Student: Which surface of the target does this binder cover? The target is an ankyrin repeat protein, or possibly one domain of it, from Endopterygota.

Target sequence: MEEKKNSSVGLQIEAPSPTPDRMNFDIDLGNLPKPLTIEEKKYLLAVERGDVANVRRMLQKALRTKSVNINCVDSLGRGALTLAIDGENLEMVELLVIMGVETKDALLEAINQEFVEAVELLLEHEELIHKDGELYSWQKVDINTAQYSREITPLILAAHKNNYEIIKLLLDRGATLPQPHLSIQII

Starting binder: DDDDIEEFIIYIIFLLIRFLKRRRRRRRDGGGNDRSRRRPRRYLKMMMSVLIDLIKDIEEESRR

Predicted complex (target, then binder):
Amino acid sequence: MEEKKNSSVGLQIEAPSPTPDRMNFDIDLGNLPKPLTIEEKKYLLAVERGDVANVRRMLQKALRTKSVNINCVDSLGRGALTLAIDGENLEMVELLVIMGVETKDALLEAINQEFVEAVELLLEHEELIHKDGELYSWQKVDINTAQYSREITPLILAAHKNNYEIIKLLLDRGATLPQPHLSIQII
Amino acid sequence: DDDDIEEFIIYIIFLLIRFLKRRRRRRRDGGGNDRSRRRPRRYLKMMMSVLIDLIKDIEEESRR
Repeated sequence: MEEKKNSSVGLQIEAPSPTPDRMNFDIDLGNLPKPLTIEEKKYLLAVERGDVANVRRMLQKALRTKSVNINCVDSLGRGALTLAIDGENLEMVELLVIMGVETKDALLEAINQEFVEAVELLLEHEELIHKDGELYSWQKVDINTAQYSREITPLILAAHKNNYEIIKLLLDRGATLPQPHLSIQII
Repeated sequence: DDDDIEEFIIYIIFLLIRFLKRRRRRRRDGGGNDRSRRRPRRYLKMMMSVLIDLIKDIEEESRR
């Protein structure tokens, strides 16, 4: 019986497996997240170094050529926006947001860093793209559970940080706490 | 390729229009303090700069 010897190039040689395994979305069929290309490593490095002009050039080139997946992540799972927030580089955060990098958990990351200007930017950006009838990410207090690993809402995280400026930003925009019955399981 | 850039230009214009509408409403409602107005101006300038660069990119490509 041949072992699967997909040893070098990511050639997919199997149809989708009918049996689930522990890595059904990672390694099966060679469709796992691609290893970072050289250009993607340069992109993330430029973000980390705060080289806004170079990052801007790379993002605009990616629109034409798709040479860089702007949402790629490093070995720690950090994308460009996370790196910019960790570096407290507001101009880089602005560029990445404008160029359409996925924000995912960036609001929580900015609150965790107590990066007030980035928090405000992310709140305002979500307001710009907001569609009527949908809840904002900071207002999603479901009676069931908060998504993202039974997690903390932006307001709860800001309260844990005792950052009153961030708390005010959130309250001014209608951020909510989980229902009291749900709060027993949150901490 | 060119379609992706053109779609992105439309998106940036959408952002700009909504951004300008929100600034107009804030001034009517009493205006913000000075600090709260500086960051939005930089954001607006960056959006405009990105838009201009993309338009120039398309213009140069069509001349080729």

Tutor: The binder's two helices lie across a mostly helical surface. Its nonpolar part includes target L63, I98, M99, L121 and L128, bordered by basic R56 and R64 and acidic E94, E120, E124 and E127. All structures and binding effects here are computed, and none is measured.

Student: The first step is F8->R in the binder's first helix, where F8 rests against target L63 and M99. Is it predicted to strengthen or weaken binding?

Tutor: Predicted to strengthen it. R8 keeps those contacts and adds a hydrogen bond to the backbone of target I98. Arginine's long stem probably stands in for the ring while its tip reaches a polar partner. This becomes the reference, the best design so far, on which the next step builds.

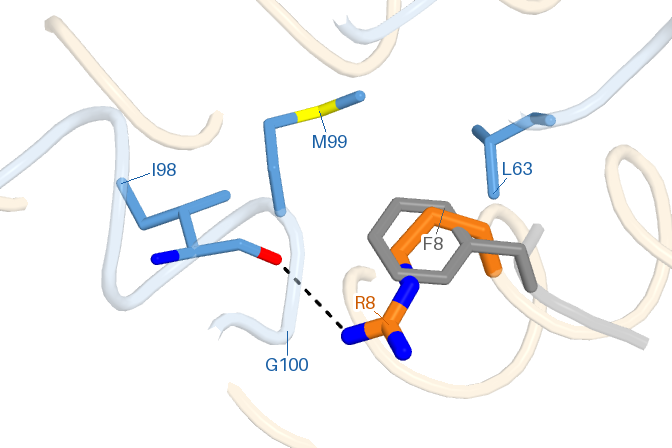
F8->R near target L63, I98, M99 and G100, with the old side chain gray, the new one orange and target residues blue. Throughout, dashed lines are the polar contacts of just the one model drawn; only those that persist from model to model count as bonds in the text.

Student: Binder I12 leans on target I98, while R26 and R35 have no lasting partners. Would I12->R/R26->K/R35->Y hurt binding?

Tutor: Yes, it's predicted to hurt badly, and the binder has no reliable modelled position. A charge against nonpolar I98 is a plausible cause, but the three replacements cannot be separated. The reference stays.

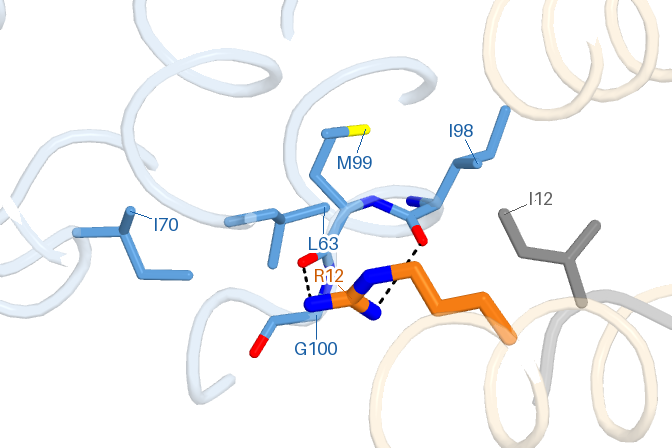
I12->R with target L63, I70, I98, M99 and G100.

Student: In the binder's second helix, M46 lies against target E91, E94, L95 and I98. Explain briefly how M46->H changes binding.

Tutor: It leaves predicted binding about as is. H46 has the same neighbours and hydrogen-bonds to E94, but binder D2 loses its salt bridge to target R64, and D57 its hydrogen bond to Q60. These changes may cancel out, and M46 stays.

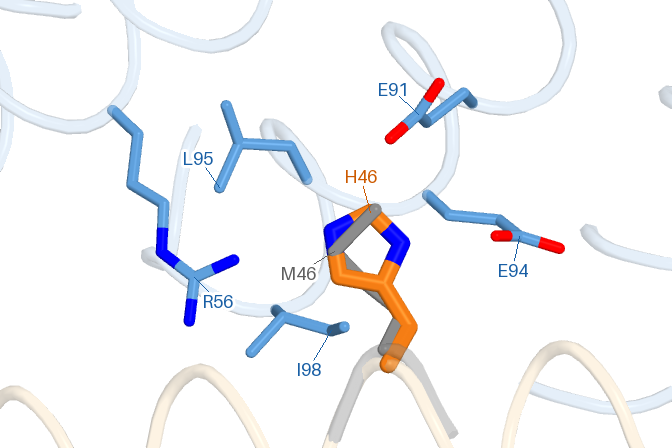
M46->H among target R56, E91, E94, L95 and I98.

Student: Binder D1 makes backbone hydrogen bonds with target L63 and R64, F14 grazes L128 and I129, and M46 sits as before. Is D1->Y/F14->I/M46->E a gain or a loss?

Tutor: Seemingly a large loss, with no trustworthy pose predicted, so it is dropped. E46 would bring a negative charge beside target E91 and E94. Repulsion is a reasonable guess, though the other replacements may contribute.

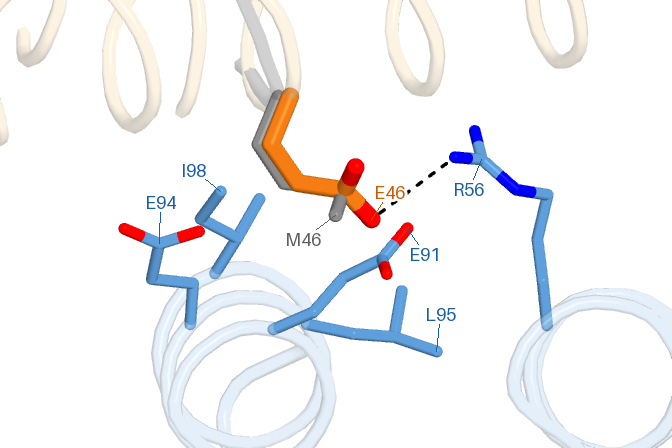
M46->E beside target R56, E91, E94, L95 and I98.

Student: Should I12->V, which shortens the binder side chain touching target I98, bind worse than the reference?

Tutor: No, it should bind about the same. V12 only brushes I98, which suggests that close packing here is not essential. The reference keeps I12.

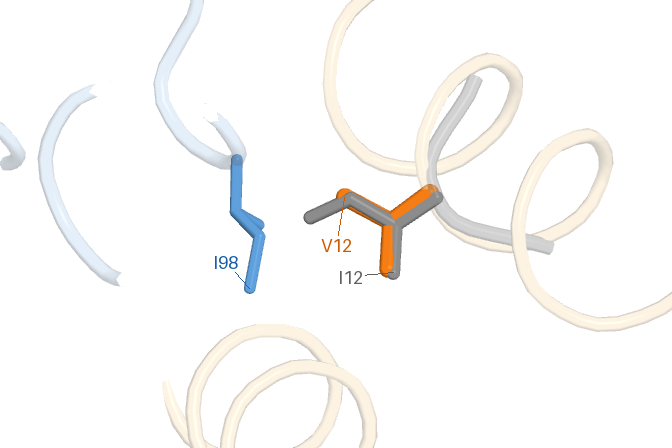
I12->V next to target I98.

Student: Binder R22 forms a salt bridge with target E127, D53 with R56, and D57 with R64. Both aspartates also hydrogen-bond with Q60. Does R22->S/D53->M/D57->E retain less affinity?

Tutor: Yes, it is predicted to retain less, and is set aside. E57 preserves the links to Q60 and R64, but S22 loses hold of E127, and M53 merely lies against R56 and Q60. Giving up those charge pairs probably explains the decline.

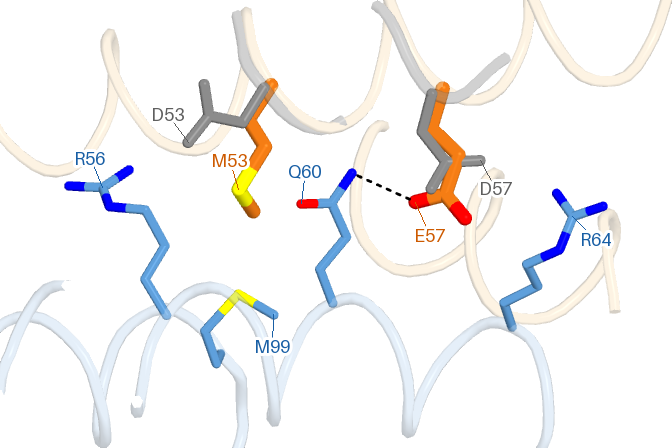
D57->E and D53->M with target R56, Q60, R64 and M99.

Student: Binder D2 pairs with target R64, and R42 with E94 while touching L90. Y43 contacts E94, I98 and L121 and hydrogen-bonds to H125. Is D2->W/R42->H/Y43->L expected to strengthen or weaken binding?

Tutor: Expected to weaken it. W2 rests on R64 without a salt bridge, H42 hardly reaches E94, and L43 keeps the packing but has no hydroxyl for H125. Any of these polar losses could matter, and the reference is unchanged.

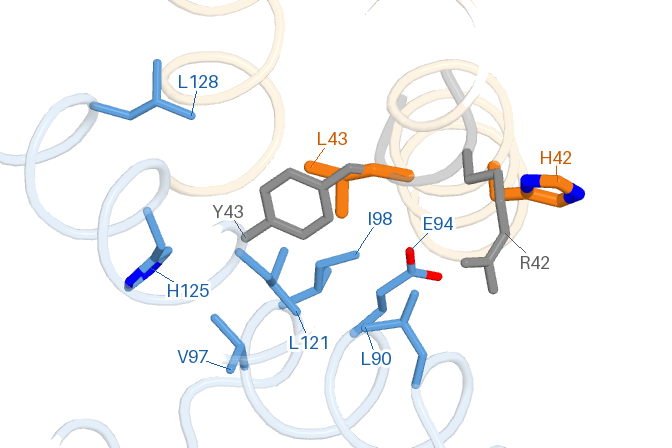
Y43->L and R42->H with target L90, E94, V97, I98, L121, H125 and L128.

Student: Binder L15 touches target H125 and L128, S36 skims E120, and R39 has no stable partner in the current reference. Would L15->M/S36->T/R39->V hurt?

Tutor: No, it should help, actually. M15 also reaches target I129, and V39 settles against E117, E120 and L121, while T36 makes no persistent contact. Binder Y43 and M47 now meet L128, and R38 pairs with E117, although M46 leaves L95. A snugger fit is the likely reason, with no single replacement isolated. All three enter the reference.

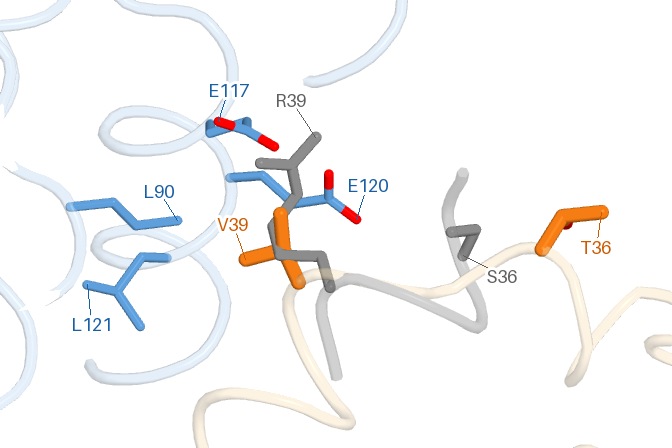
R39->V and S36->T near target L90, E117, E120 and L121.

Student: Binder Y11 has no regular partner, M46 touches target E91, E94 and I98, and D57 binds R64 by a salt bridge and a backbone hydrogen bond. What does Y11->L/M46->Q/D57->E do?

Tutor: It erodes predicted binding, so the reference holds. L11 finds no partner either, and E57 keeps only the salt bridge. Q46 hydrogen-bonds to the backbone of E91 and touches E94, L95 and I98, yet binder P40 loses target E124. The contacts offer no clear explanation.

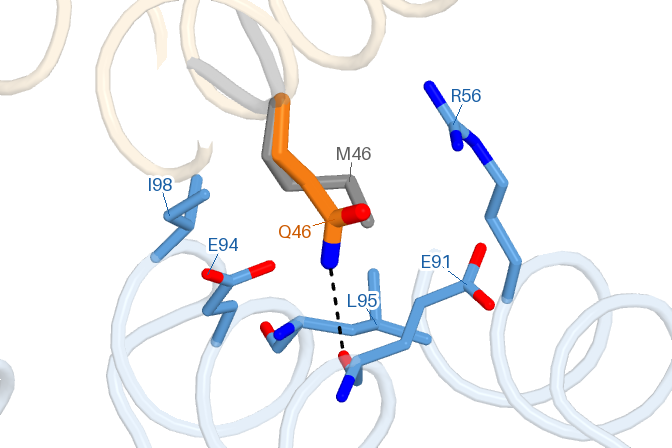
M46->Q among target R56, E91, E94, L95 and I98.

Student: Binder M15 meets target H125, L128 and I129, V39 meets E117, E120 and L121, and E61 pairs with R64. In your view, is M15->F/V39->S/E61->L a gain or a loss?

Tutor: A heavy predicted loss, and it is discarded. S39 and L61 lose their partners, and F15 shifts to L121, E124 and L128. Binder Y11 gains contacts, but R18 loses its hydrogen bonds to the target backbone. The rigid ring may displace the first helix, while serine may be too small and polar to replace valine.

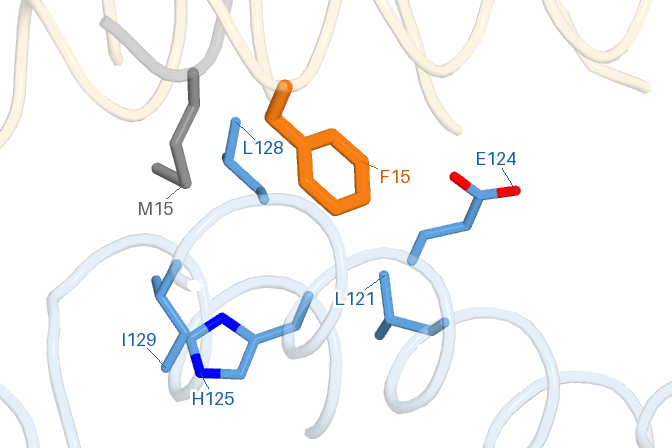
M15->F with target L121, E124, H125, L128 and I129.

Student: Binder F14 lightly touches target L128 and I129, F19 rests on L128, and I58 grazes R64. Should F14->Y/F19->I/I58->E bind worse?

Tutor: Yes, it is predicted to fall below the reference, which stays. Y14 remains marginal, I19 still touches L128, and E58 finds no partner. Farther off, binder R38 and V39 lose target E117, and V39 also loses E120. The effect may therefore be an indirect shift of the second helix.

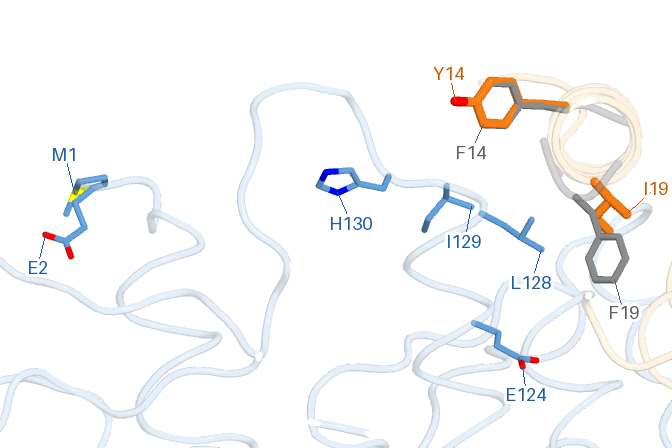
F14->Y and F19->I with target M1, E2, E124, L128, I129 and H130.

Student: Binder M47 lies against target I98 and L128, V50 against I98, and Y11 still lacks a firm contact. Does Y11->W/M47->L/V50->Q retain less affinity?

Tutor: Yes, far less by prediction, with no dependable placement, so none of it carries forward. Branched leucine and polar glutamine might fit poorly around I98, but bulky W11 cannot be ruled out.

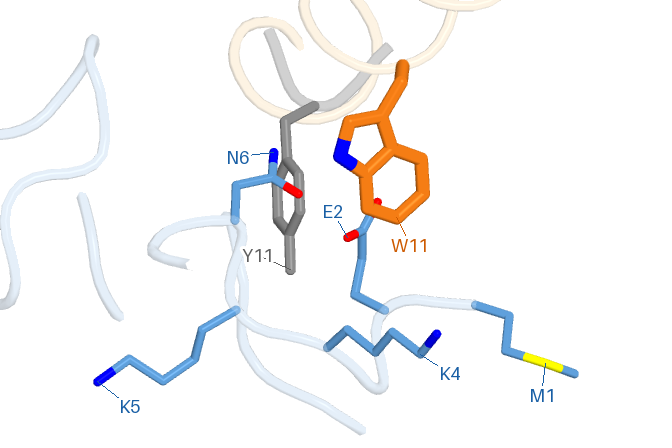
Y11->W, with the variant laid onto the earlier design's pose, near target M1, E2, K4, K5 and N6.

Student: Now D57->E comes alone, at the binder aspartate paired with target R64. Is binding predicted to strengthen or weaken?

Tutor: Neither; predicted binding stays about the same, and D57 remains. E57 keeps the salt bridge, though not the backbone hydrogen bond. Either acid seems to serve, which suggests that the accompanying replacements drove the earlier losses involving D57->E.

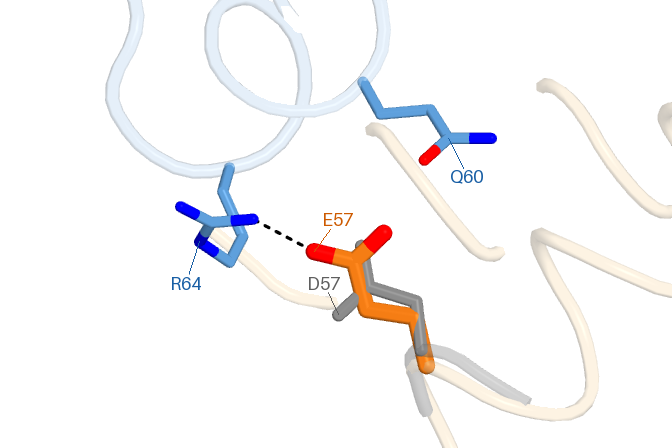
D57->E beside target Q60 and R64.

Student: Binder D2 pairs with target R64, P40 touches E124, and M46 touches E91, E94 and I98. Would D2->W/P40->A/M46->H hurt?

Tutor: No, it is predicted to help, and becomes the reference. W2 lies against R64, A40 only skims E124, and H46 adds contact with L95 and a hydrogen bond to E94. Binder R35 gains target V116 and a salt bridge to E120, although R26 nears the like-charged R173. Removing a proline may let the second helix sit better. Still, M46->H was neutral alone in an earlier design and D2->W appeared in a losing set, so the credit belongs to the combination.

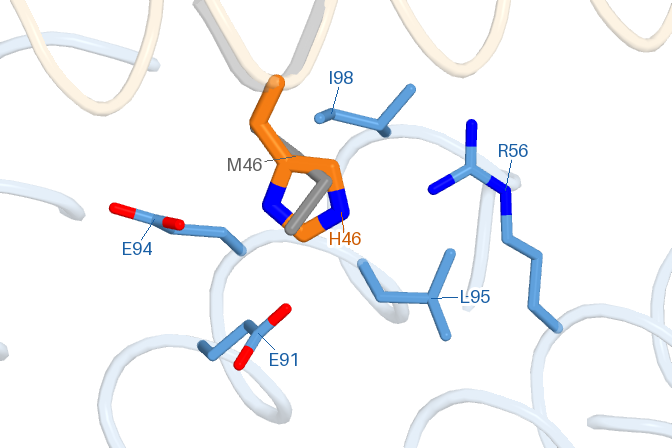
M46->H with target R56, E91, E94, L95 and I98.

Student: Binder R35 now lies along target V116 and E117 and forms salt bridges with E120 and E165. How does R35->E change binding?

Tutor: It sharply erodes predicted binding, so R35 stays. E35 holds no lasting contact, and binder R18 and R26 lose their links to target E127 and E124. Reversing the charge beside this acidic patch probably turns attraction into repulsion.

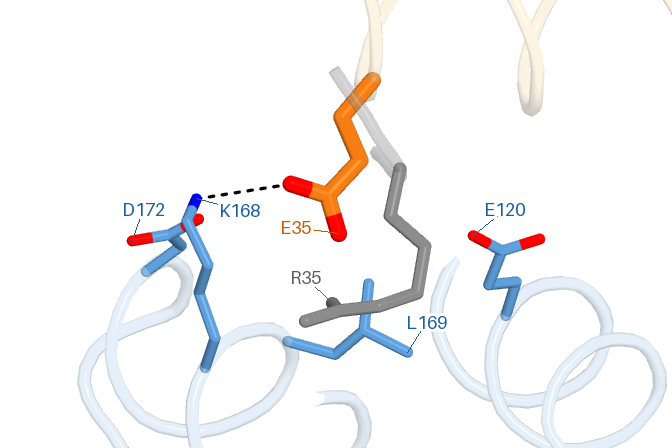
R35->E, with the old binder laid onto the new pose, near target E120, K168, L169 and D172.

Student: Binder I52, in the second helix, makes no sustained contact with the target. Is I52->R a gain or a loss?

Tutor: Seemingly a large loss in predicted binding, and I52 stays. R52 finds no partner either, yet binder R35 loses its bridge to target E120, and V39 loses E117. Local contacts do not explain this; perhaps I52 supports the binder's own fold.

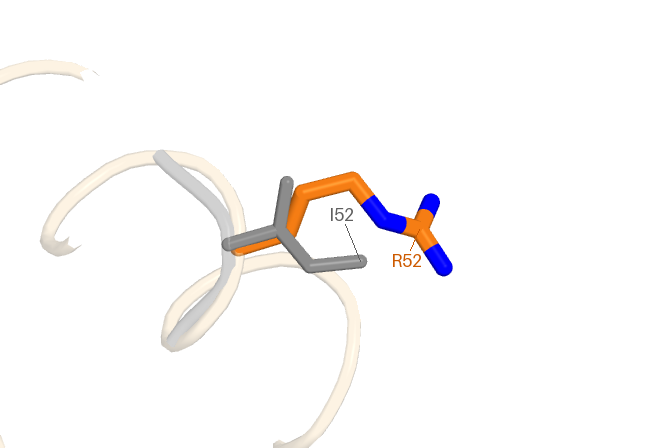
I52->R, with no target residue close enough to be drawn.

Student: Which design is best overall?

Tutor: The one carrying D2->W/F8->R/L15->M/S36->T/R39->V/P40->A/M46->H. It is predicted to bind far better than the start, with a confidently modelled interface.

Final binder: DWDDIEERIIYIIFMLIRFLKRRRRRRRDGGGNDRTRRVARRYLKHMMSVLIDLIKDIEEESRR

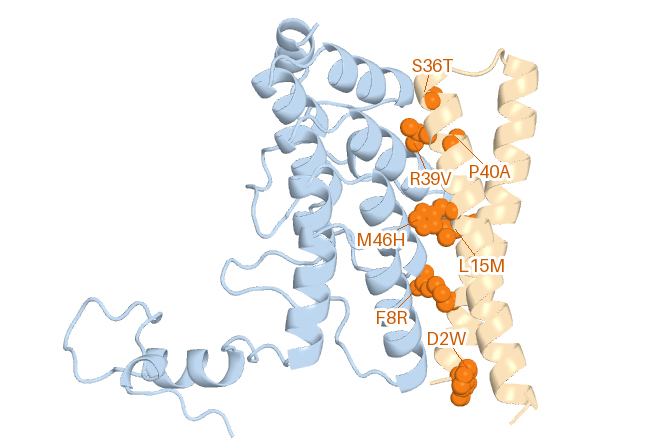
The whole final complex, with the target pale blue, the binder pale orange and side chains that differ from the start as orange spheres.

Student: What does this target want from a binder?

Tutor: The predictions favor nonpolar cover for target I98, L121 and L128, supplied by binder M15, F19, V39, Y43, M47 and V50, though those preferences come from grouped replacements. They also favor side chains that both pack and hydrogen-bond: R8 reaching the backbone of I98, and Y43 reaching H125. Position 46 accepts methionine or histidine, and position 12 isoleucine or valine.

Around that core, they favor complementary charges: binder R35 facing target E120 and E165, R22 facing E127, R42 facing E94, D53 facing R56, and either acid at position 57 near R64. They disfavor an acid at 35 and arginine at 52, even though 52 lies off the interface. Less certainly, they warn against arginine at 12, an acid at 46, a rigid ring at 15, and polar side chains at 39 or 50.